# Substitutions in a nanobody against a RelE/ParE family toxin

The target is a bacterial type II toxin-antitoxin system RelE/ParE family toxin.

Target sequence: MSYTVRLTDTAKQDLREIAFWIAEQSKDIEIAKRFVGELREVCKKLDTFPNAGGIPKDRVIRSAGYRFTVHKEYLIFYLVDEEEKQVNVMAIFNAKKDYMRVMKKYI

Starting nanobody, numbered sequentially along the chain: QLQLVESGGGLVQAGGSMRLSCAASGSFDFLQVGWHRQAPGKQRELVAAILFNFIYIDDSVKGRFTISRDNTKNTVYLQMNSLKVEDTAVYYCARLPYFIIPDPAYWGQGTQVTVSS

All structures and binding outcomes here are computed predictions, not measurements.

## Step 1: L51H

Binder L51, in CDR2, rests against target A64 and Y66. Does L51H raise binding over the starting design, our first reference?

Prediction: It doesn't; it lowers it sharply.

No reliable pose emerges. Histidine is probably too polar for this largely hydrophobic patch.

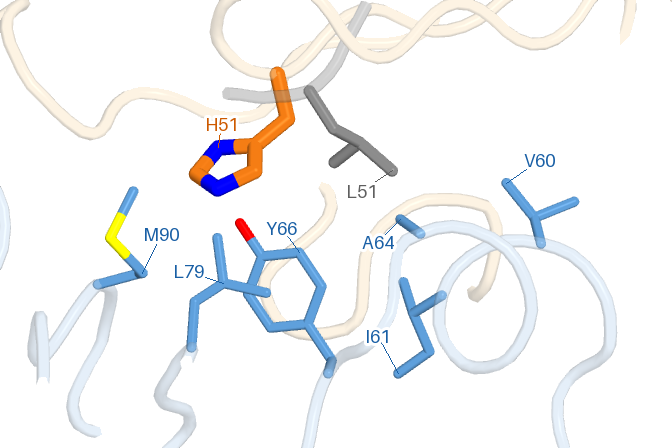
L51H is overlaid on the reference pose, with the old side chain gray, the new one orange, and target residues including A64 and Y66 blue. Dashes in these pictures mark polar contacts in a single prediction; some don't hold up in repeat predictions, and the text doesn't count them.

## Step 2: L51M and I101Y

L51M alters the same leucine, while I101Y replaces a CDR3 residue touching target F93, V102, Y106 and I107. Is binding stronger or weaker?

Prediction: Weaker.

M51 trades target Y66 for V60, and Y101 reaches target F77 but loses V102 and I107. Both remain fairly hydrophobic, so shape may be the problem at either site.

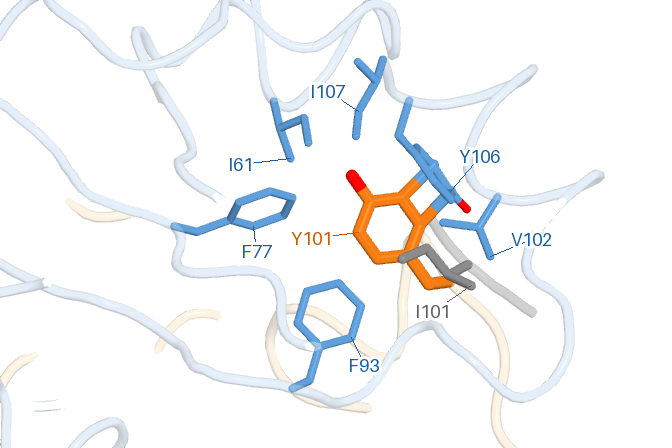
I101Y appears with target F77, F93, V102, Y106 and I107.

## Step 3: L96T and P97A

In CDR3, L96 touches target Y66, and P97 meets target F77 and F93. Can the L96T/P97A variant out-bind the reference?

Prediction: No, it falls far short.

The variant cannot be placed confidently. Smaller side chains may cover these aromatic rings poorly, and losing proline may loosen the loop.

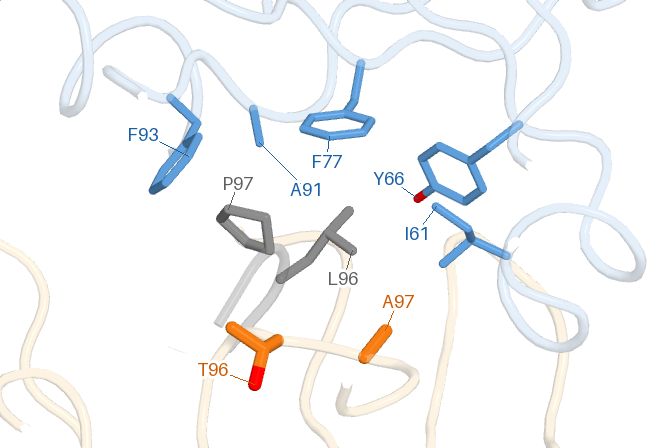
L96T and P97A are overlaid on the reference pose near target Y66, F77 and F93.

## Step 4: Q32V and P97K

Q32, in CDR1, hydrogen-bonds to target Y66 and touches M90; binder P97 lies against target F77 and F93. If built, would Q32V/P97K beat the reference?

Prediction: Probably not; it would fall well short.

No dependable complex results. Valine's side chain cannot hydrogen-bond, and lysine brings charge to an aromatic surface; either could be responsible.

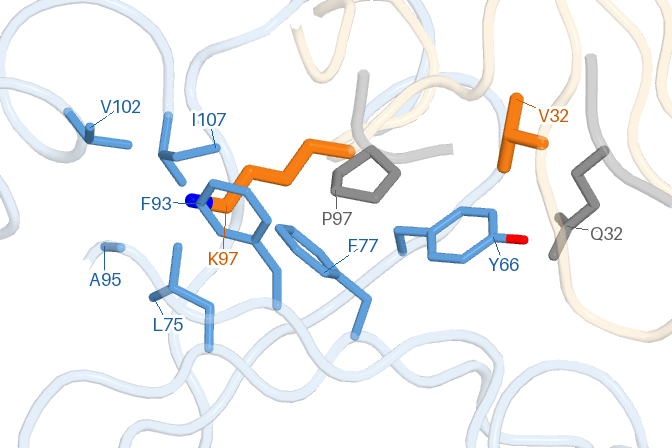
Q32V and P97K are overlaid on the reference pose near target Y66, F77 and F93.

## Step 5: F30I and L31Q

In CDR1, F30 touches target T8, while L31 has no steady partner. Do F30I and L31Q raise binding?

Prediction: They do, and both enter the new reference.

I30 makes no lasting contact and Q31 only grazes target T10, but the pose shifts. Binder D29 leaves the like-charged target D9 and hydrogen-bonds to T10, while binder Q32 gains a hydrogen bond to the target's M90 backbone. The benefit seems indirect and cannot be assigned to either substitution alone.

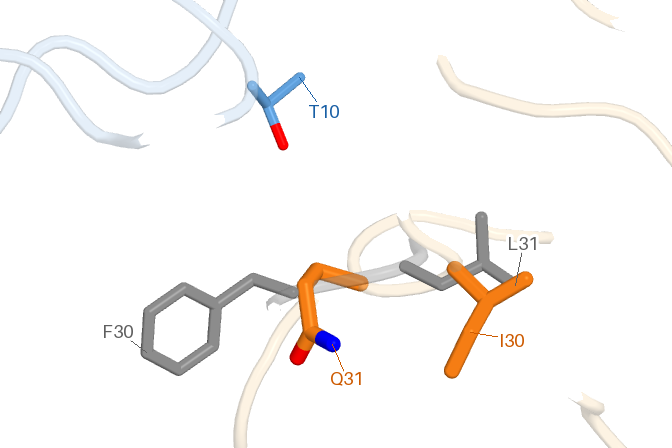
F30I and L31Q appear near target T10, with the old binder overlaid on the new pose.

## Step 6: R95G and L96I

In CDR3, R95 forms a salt bridge with target D14, and L96 contacts target Y66 and F77. Is binding stronger or weaker with R95G and L96I?

Prediction: Much weaker.

The pose moves, G95 has no steady contact, and I96 keeps only target Y66. Losing the charge pair and some packing plausibly costs the loop its anchorage.

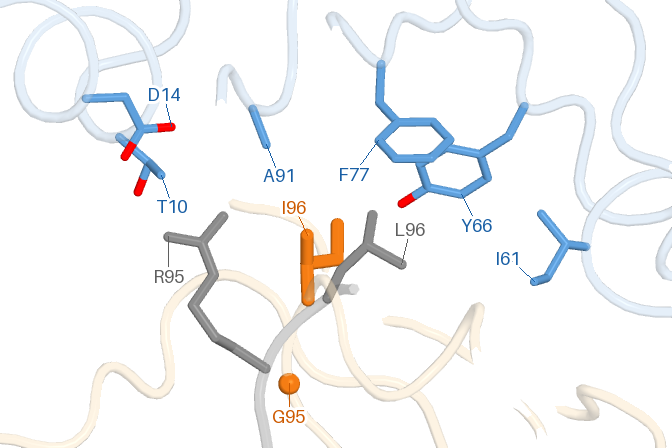
R95G and L96I appear with target D14, Y66 and F77.

## Step 7: P97L

Binder P97 now sits against target F93. Can the P97L variant out-bind the reference?

Prediction: No, it falls far behind.

The model finds no convincing pose. Leucine is also hydrophobic, so this lone substitution suggests that proline's compact ring or backbone constraint matters.

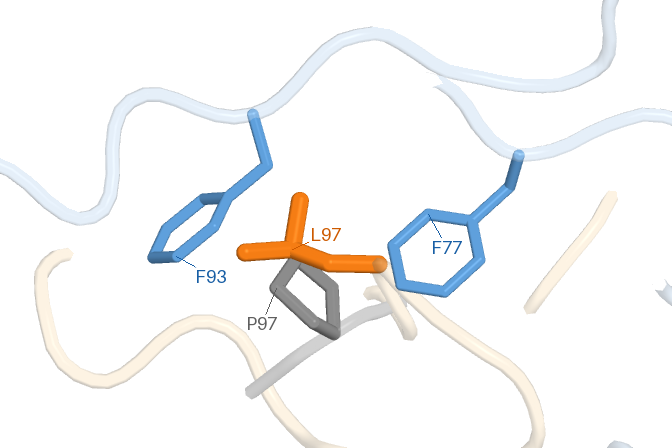
P97L is overlaid on the reference pose near target F77 and F93.

## Step 8: I100M and I101M

In CDR3, I100 touches target D58 and I61, and I101 touches target V102 and Y106. Would a variant with methionine at both positions beat the reference?

Prediction: Probably not; it would fall short.

M100 keeps both partners, but M101 loses target Y106. Flexible methionine may fit less snugly than branched isoleucine.

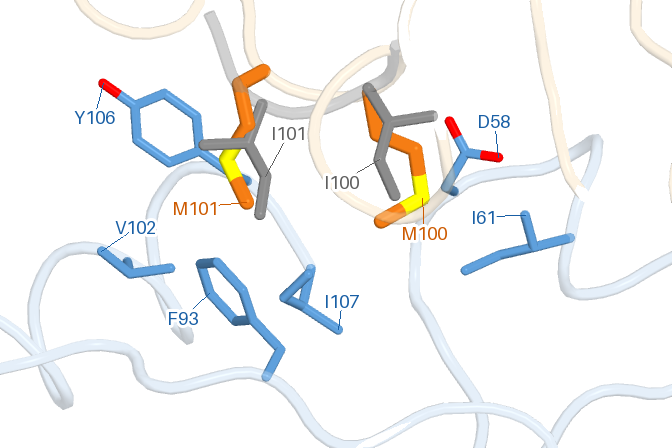
I100M and I101M appear with target D58, I61, V102 and Y106.

## Step 9: D29Y

D29, in CDR1, lies against target T10 and hydrogen-bonds to it. Does D29Y raise binding?

Prediction: It does, and D29Y joins F30I and L31Q in the reference.

Y29 rests on target E17 and hydrogen-bonds to it. Binder F28, Y98 and F99 also gain contacts with target D9, Y99 and I61, respectively. A neutral hydrogen-bond donor probably suits this acidic helix better than another negative charge.

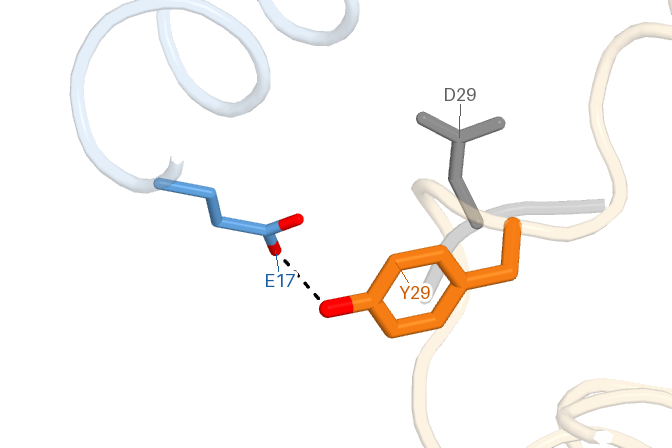
D29Y appears near target E17, with the old binder overlaid on the new pose.

## Step 10: Q31D and Y56L

Binder Q31 brushes target T10; Y56, in CDR2, hydrogen-bonds to target R59 and touches V60. Is binding stronger or weaker with Q31D and Y56L?

Prediction: Much weaker.

L56 keeps target V60 but loses the hydrogen bond. D31 still skims target T10, and its charge may be unwelcome beside the acidic helix.

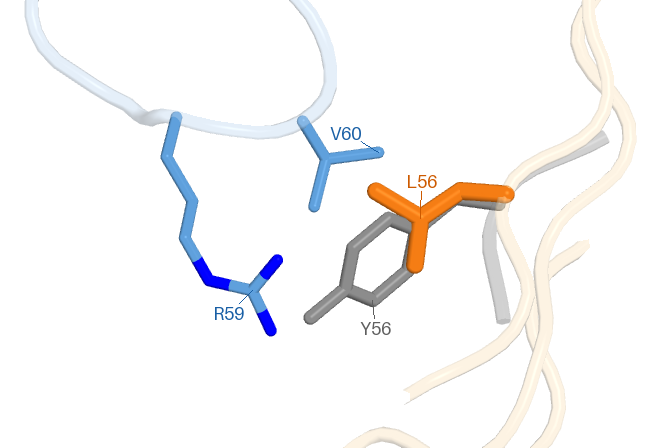
Y56L appears with target R59 and V60.

## Step 11: L51R and I100M

Binder L51 now contacts target I61 and Y66, while I100 meets target D58, I61 and I107. Can L51R/I100M out-bind the reference?

Prediction: No, it trails by a wide margin.

No trustworthy pose is found. Arginine in a hydrophobic patch is a plausible cause, echoing L51H, although I100M may contribute.

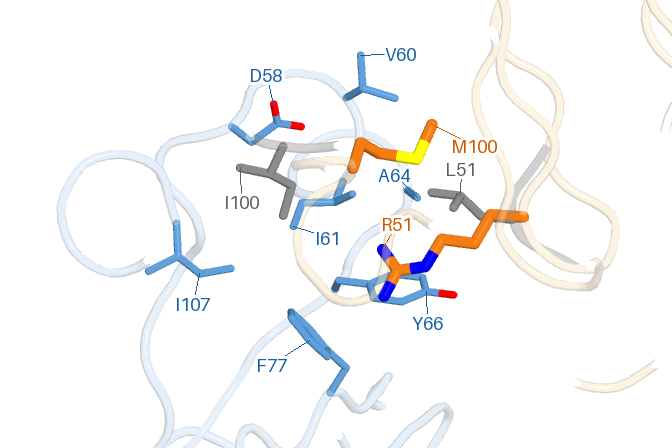
L51R and I100M are overlaid on the reference pose near target D58, I61 and Y66.

## Step 12: F28T and P102Y

F28, in CDR1, covers target D9 and Q13; P102, in CDR3, touches target Y106. If built, would F28T/P102Y beat the reference?

Prediction: Probably not; it would bind less well.

Y102 retains target Y106, but T28 merely grazes target T10. Binder Y29 picks up target T10 and Q13, apparently too little to offset losing the phenyl ring or the proline.

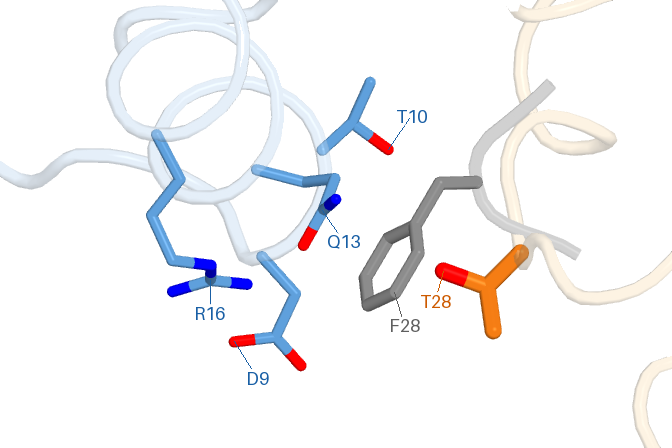
F28T appears with target D9, T10 and Q13.

## Step 13: F52M and Y106A

F52, in CDR2, contacts target T8 and M90. The binder's own Y106, in CDR3, contacts target Y99 and V102. Do F52M and Y106A raise binding?

Prediction: They don't; they lower it greatly.

The binder's placement becomes uncertain. Removing two aromatic rings probably sacrifices packing, though their separate effects are unknown.

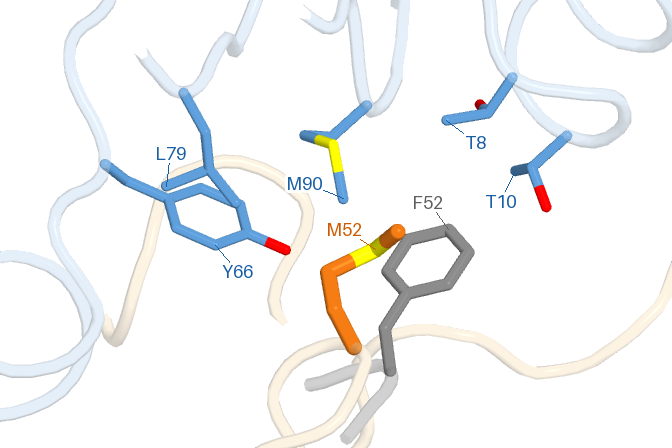
F52M is overlaid on the reference pose near target T8 and M90.

## Step 14: Y29W and Q32Y

Binder Y29 hydrogen-bonds to target E17, and Q32 to target Y66 and the M90 backbone. Is binding stronger or weaker with Y29W and Q32Y?

Prediction: Far weaker.

W29 scarcely reaches target E17. Y32 keeps the backbone bond and touches target Y66, M90, A91 and F93, but its hydrogen bond to Y66 is gone. Binder L51 and L96 also lose target Y66, suggesting that the larger ring crowds them out.

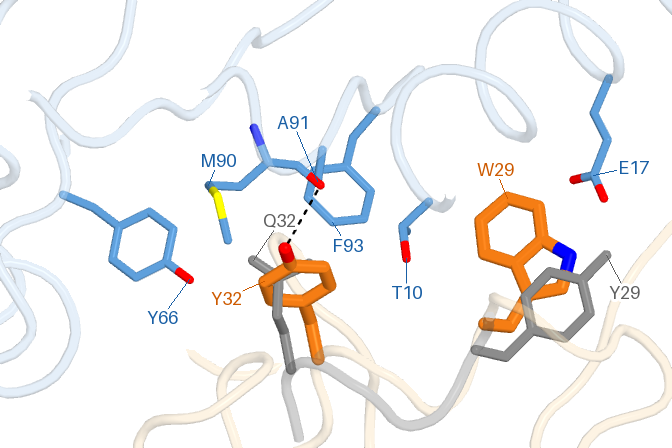
Y29W and Q32Y appear with target E17, Y66 and M90.

## Step 15: F99L

F99, in CDR3, leans on target I61. Can the F99L variant out-bind the reference?

Prediction: No, it falls short.

L99 has no steady target contact, and packing elsewhere rearranges. Leucine likely lacks the reach of the phenyl ring.

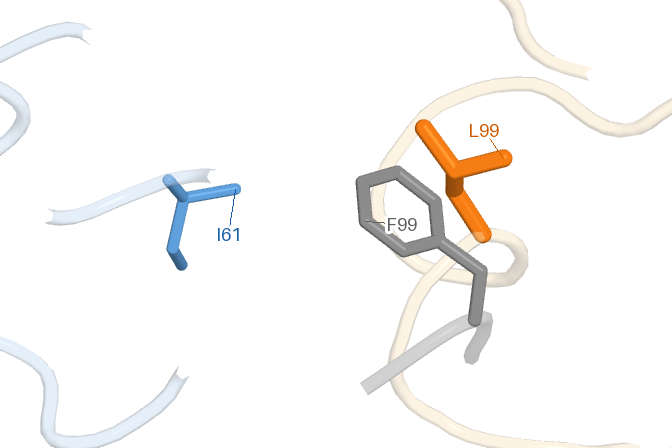
F99L appears with target I61.

## Step 16: L96Y and I101S

Binder L96 nestles among target I61, Y66, F77 and F93, while I101 meets target V102, M103 and Y106. If built, would L96Y/I101S beat the reference?

Prediction: Probably not; it would fall far short.

No credible pose emerges. Tyrosine may overfill the first site, and small, polar serine may leave the second uncovered.

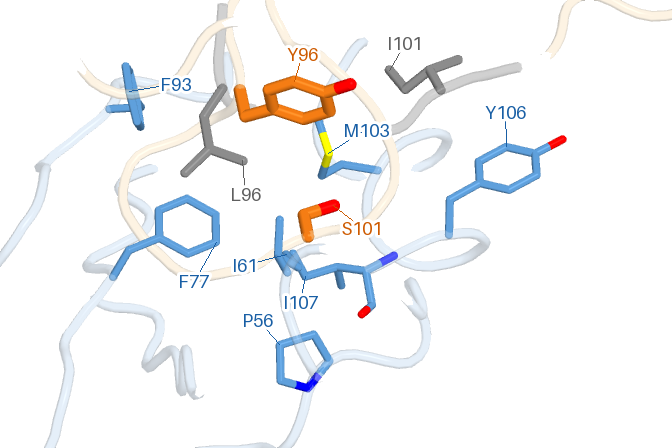
L96Y and I101S are overlaid on the reference pose near target F77, F93, M103 and Y106.

## Step 17: Y56N

Binder Y56 hydrogen-bonds to target R59 and rests on V60. Does Y56N raise binding?

Prediction: It doesn't; it lowers it.

N56 keeps target V60 but loses the bond to R59, as leucine does. Although polar, asparagine is probably too short to replace the tyrosine hydroxyl.

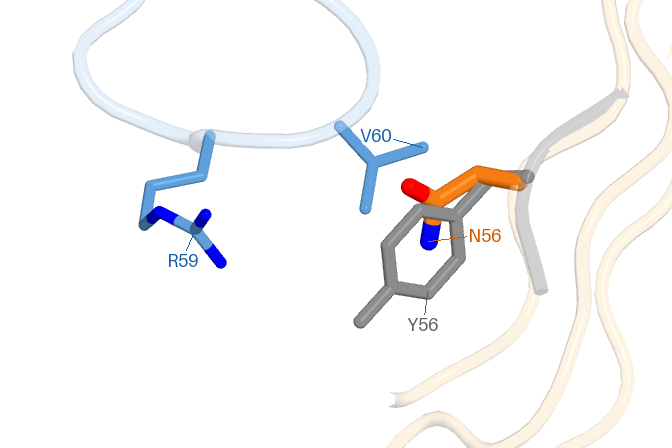
Y56N appears with target R59 and V60.

## Step 18: A49F and F99I

A49, in CDR2, lightly touches target V60, and binder F99 contacts target I61. Is binding stronger or weaker with A49F and F99I?

Prediction: Much weaker.

There is no reliable pose to explain why. Phenylalanine may not fit at 49, and isoleucine may share leucine's limited reach at 99.

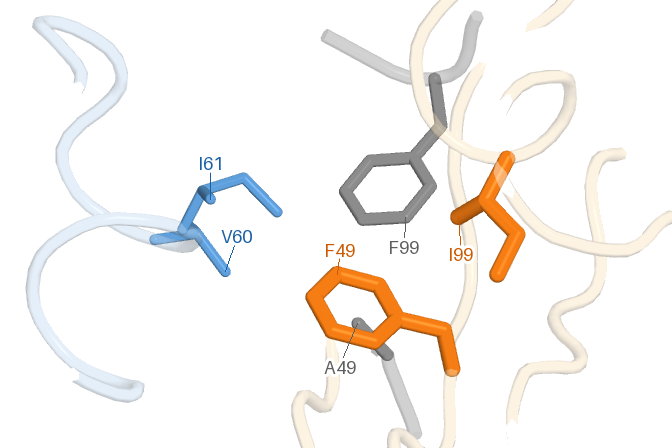
A49F and F99I appear with target V60 and I61.

## Step 19: P97A and I100D

Binder P97 contacts target F77, F93 and M103, while I100 contacts target D58, I61 and I107. Can P97A/I100D out-bind the reference?

Prediction: No, it falls well short.

The complex cannot be modelled with confidence. Aspartate may repel target D58, and alanine may relax the loop shape that proline holds.

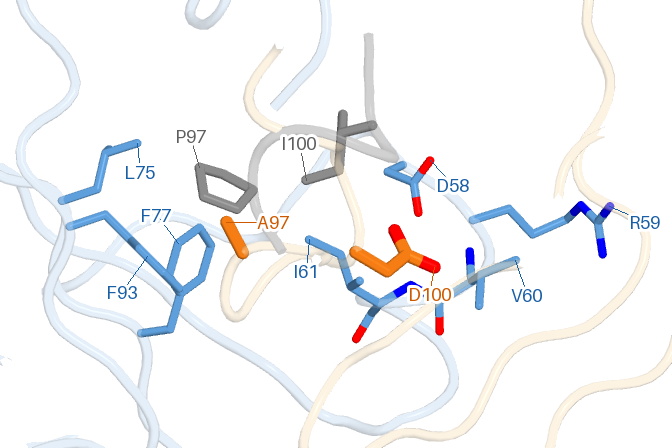
P97A and I100D are overlaid on the reference pose near target D58, I61, F77 and F93.

## The final design: D29Y, F30I and L31Q

The best design comes from step 9. It is predicted to bind far better than the start, with a confidently modelled interface.

Final sequence: QLQLVESGGGLVQAGGSMRLSCAASGSFYIQQVGWHRQAPGKQRELVAAILFNFIYIDDSVKGRFTISRDNTKNTVYLQMNSLKVEDTAVYYCARLPYFIIPDPAYWGQGTQVTVSS

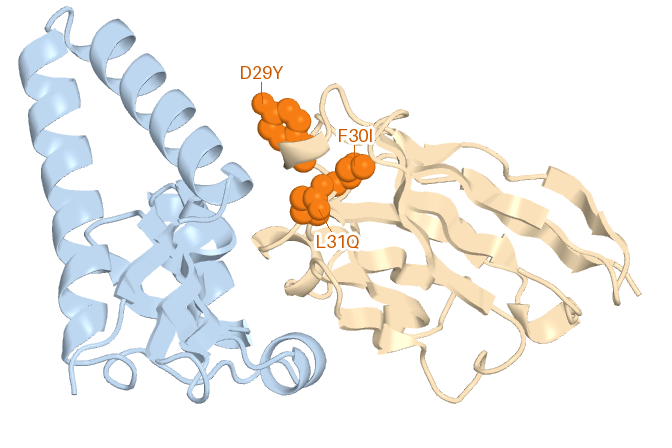
The final complex shows the target in pale blue and the binder in pale orange, with D29Y, F30I and L31Q as orange spheres.

## What this target wants

The predictions favor a closely fitted hydrophobic CDR3 over target I61, Y66, F77, F93 and the C-terminal helix: leucine at binder position 96, proline at 97, phenylalanine at 99, and isoleucines at 100 and 101. Binder L51 adjoins this core, and the binder's aromatic F28, F52 and Y106 extend the packing.

They also favor specific polar partners: binder R95 for target D14, Q32 for target Y66 and the M90 backbone, Y56 for target R59, and Y29 for target E17. The predicted gains all come from CDR1 positions 29 to 31, beside the target's acidic helix.

The modelled outcomes argue against polar or charged side chains in the core, acidic residues near target acids, extra bulk at binder positions 32, 49 and 96, and shorter side chains at 56 and 99. Single substitutions support the preferences at 29, 51, 56, 97 and 99; the rest come from paired changes and are less certain.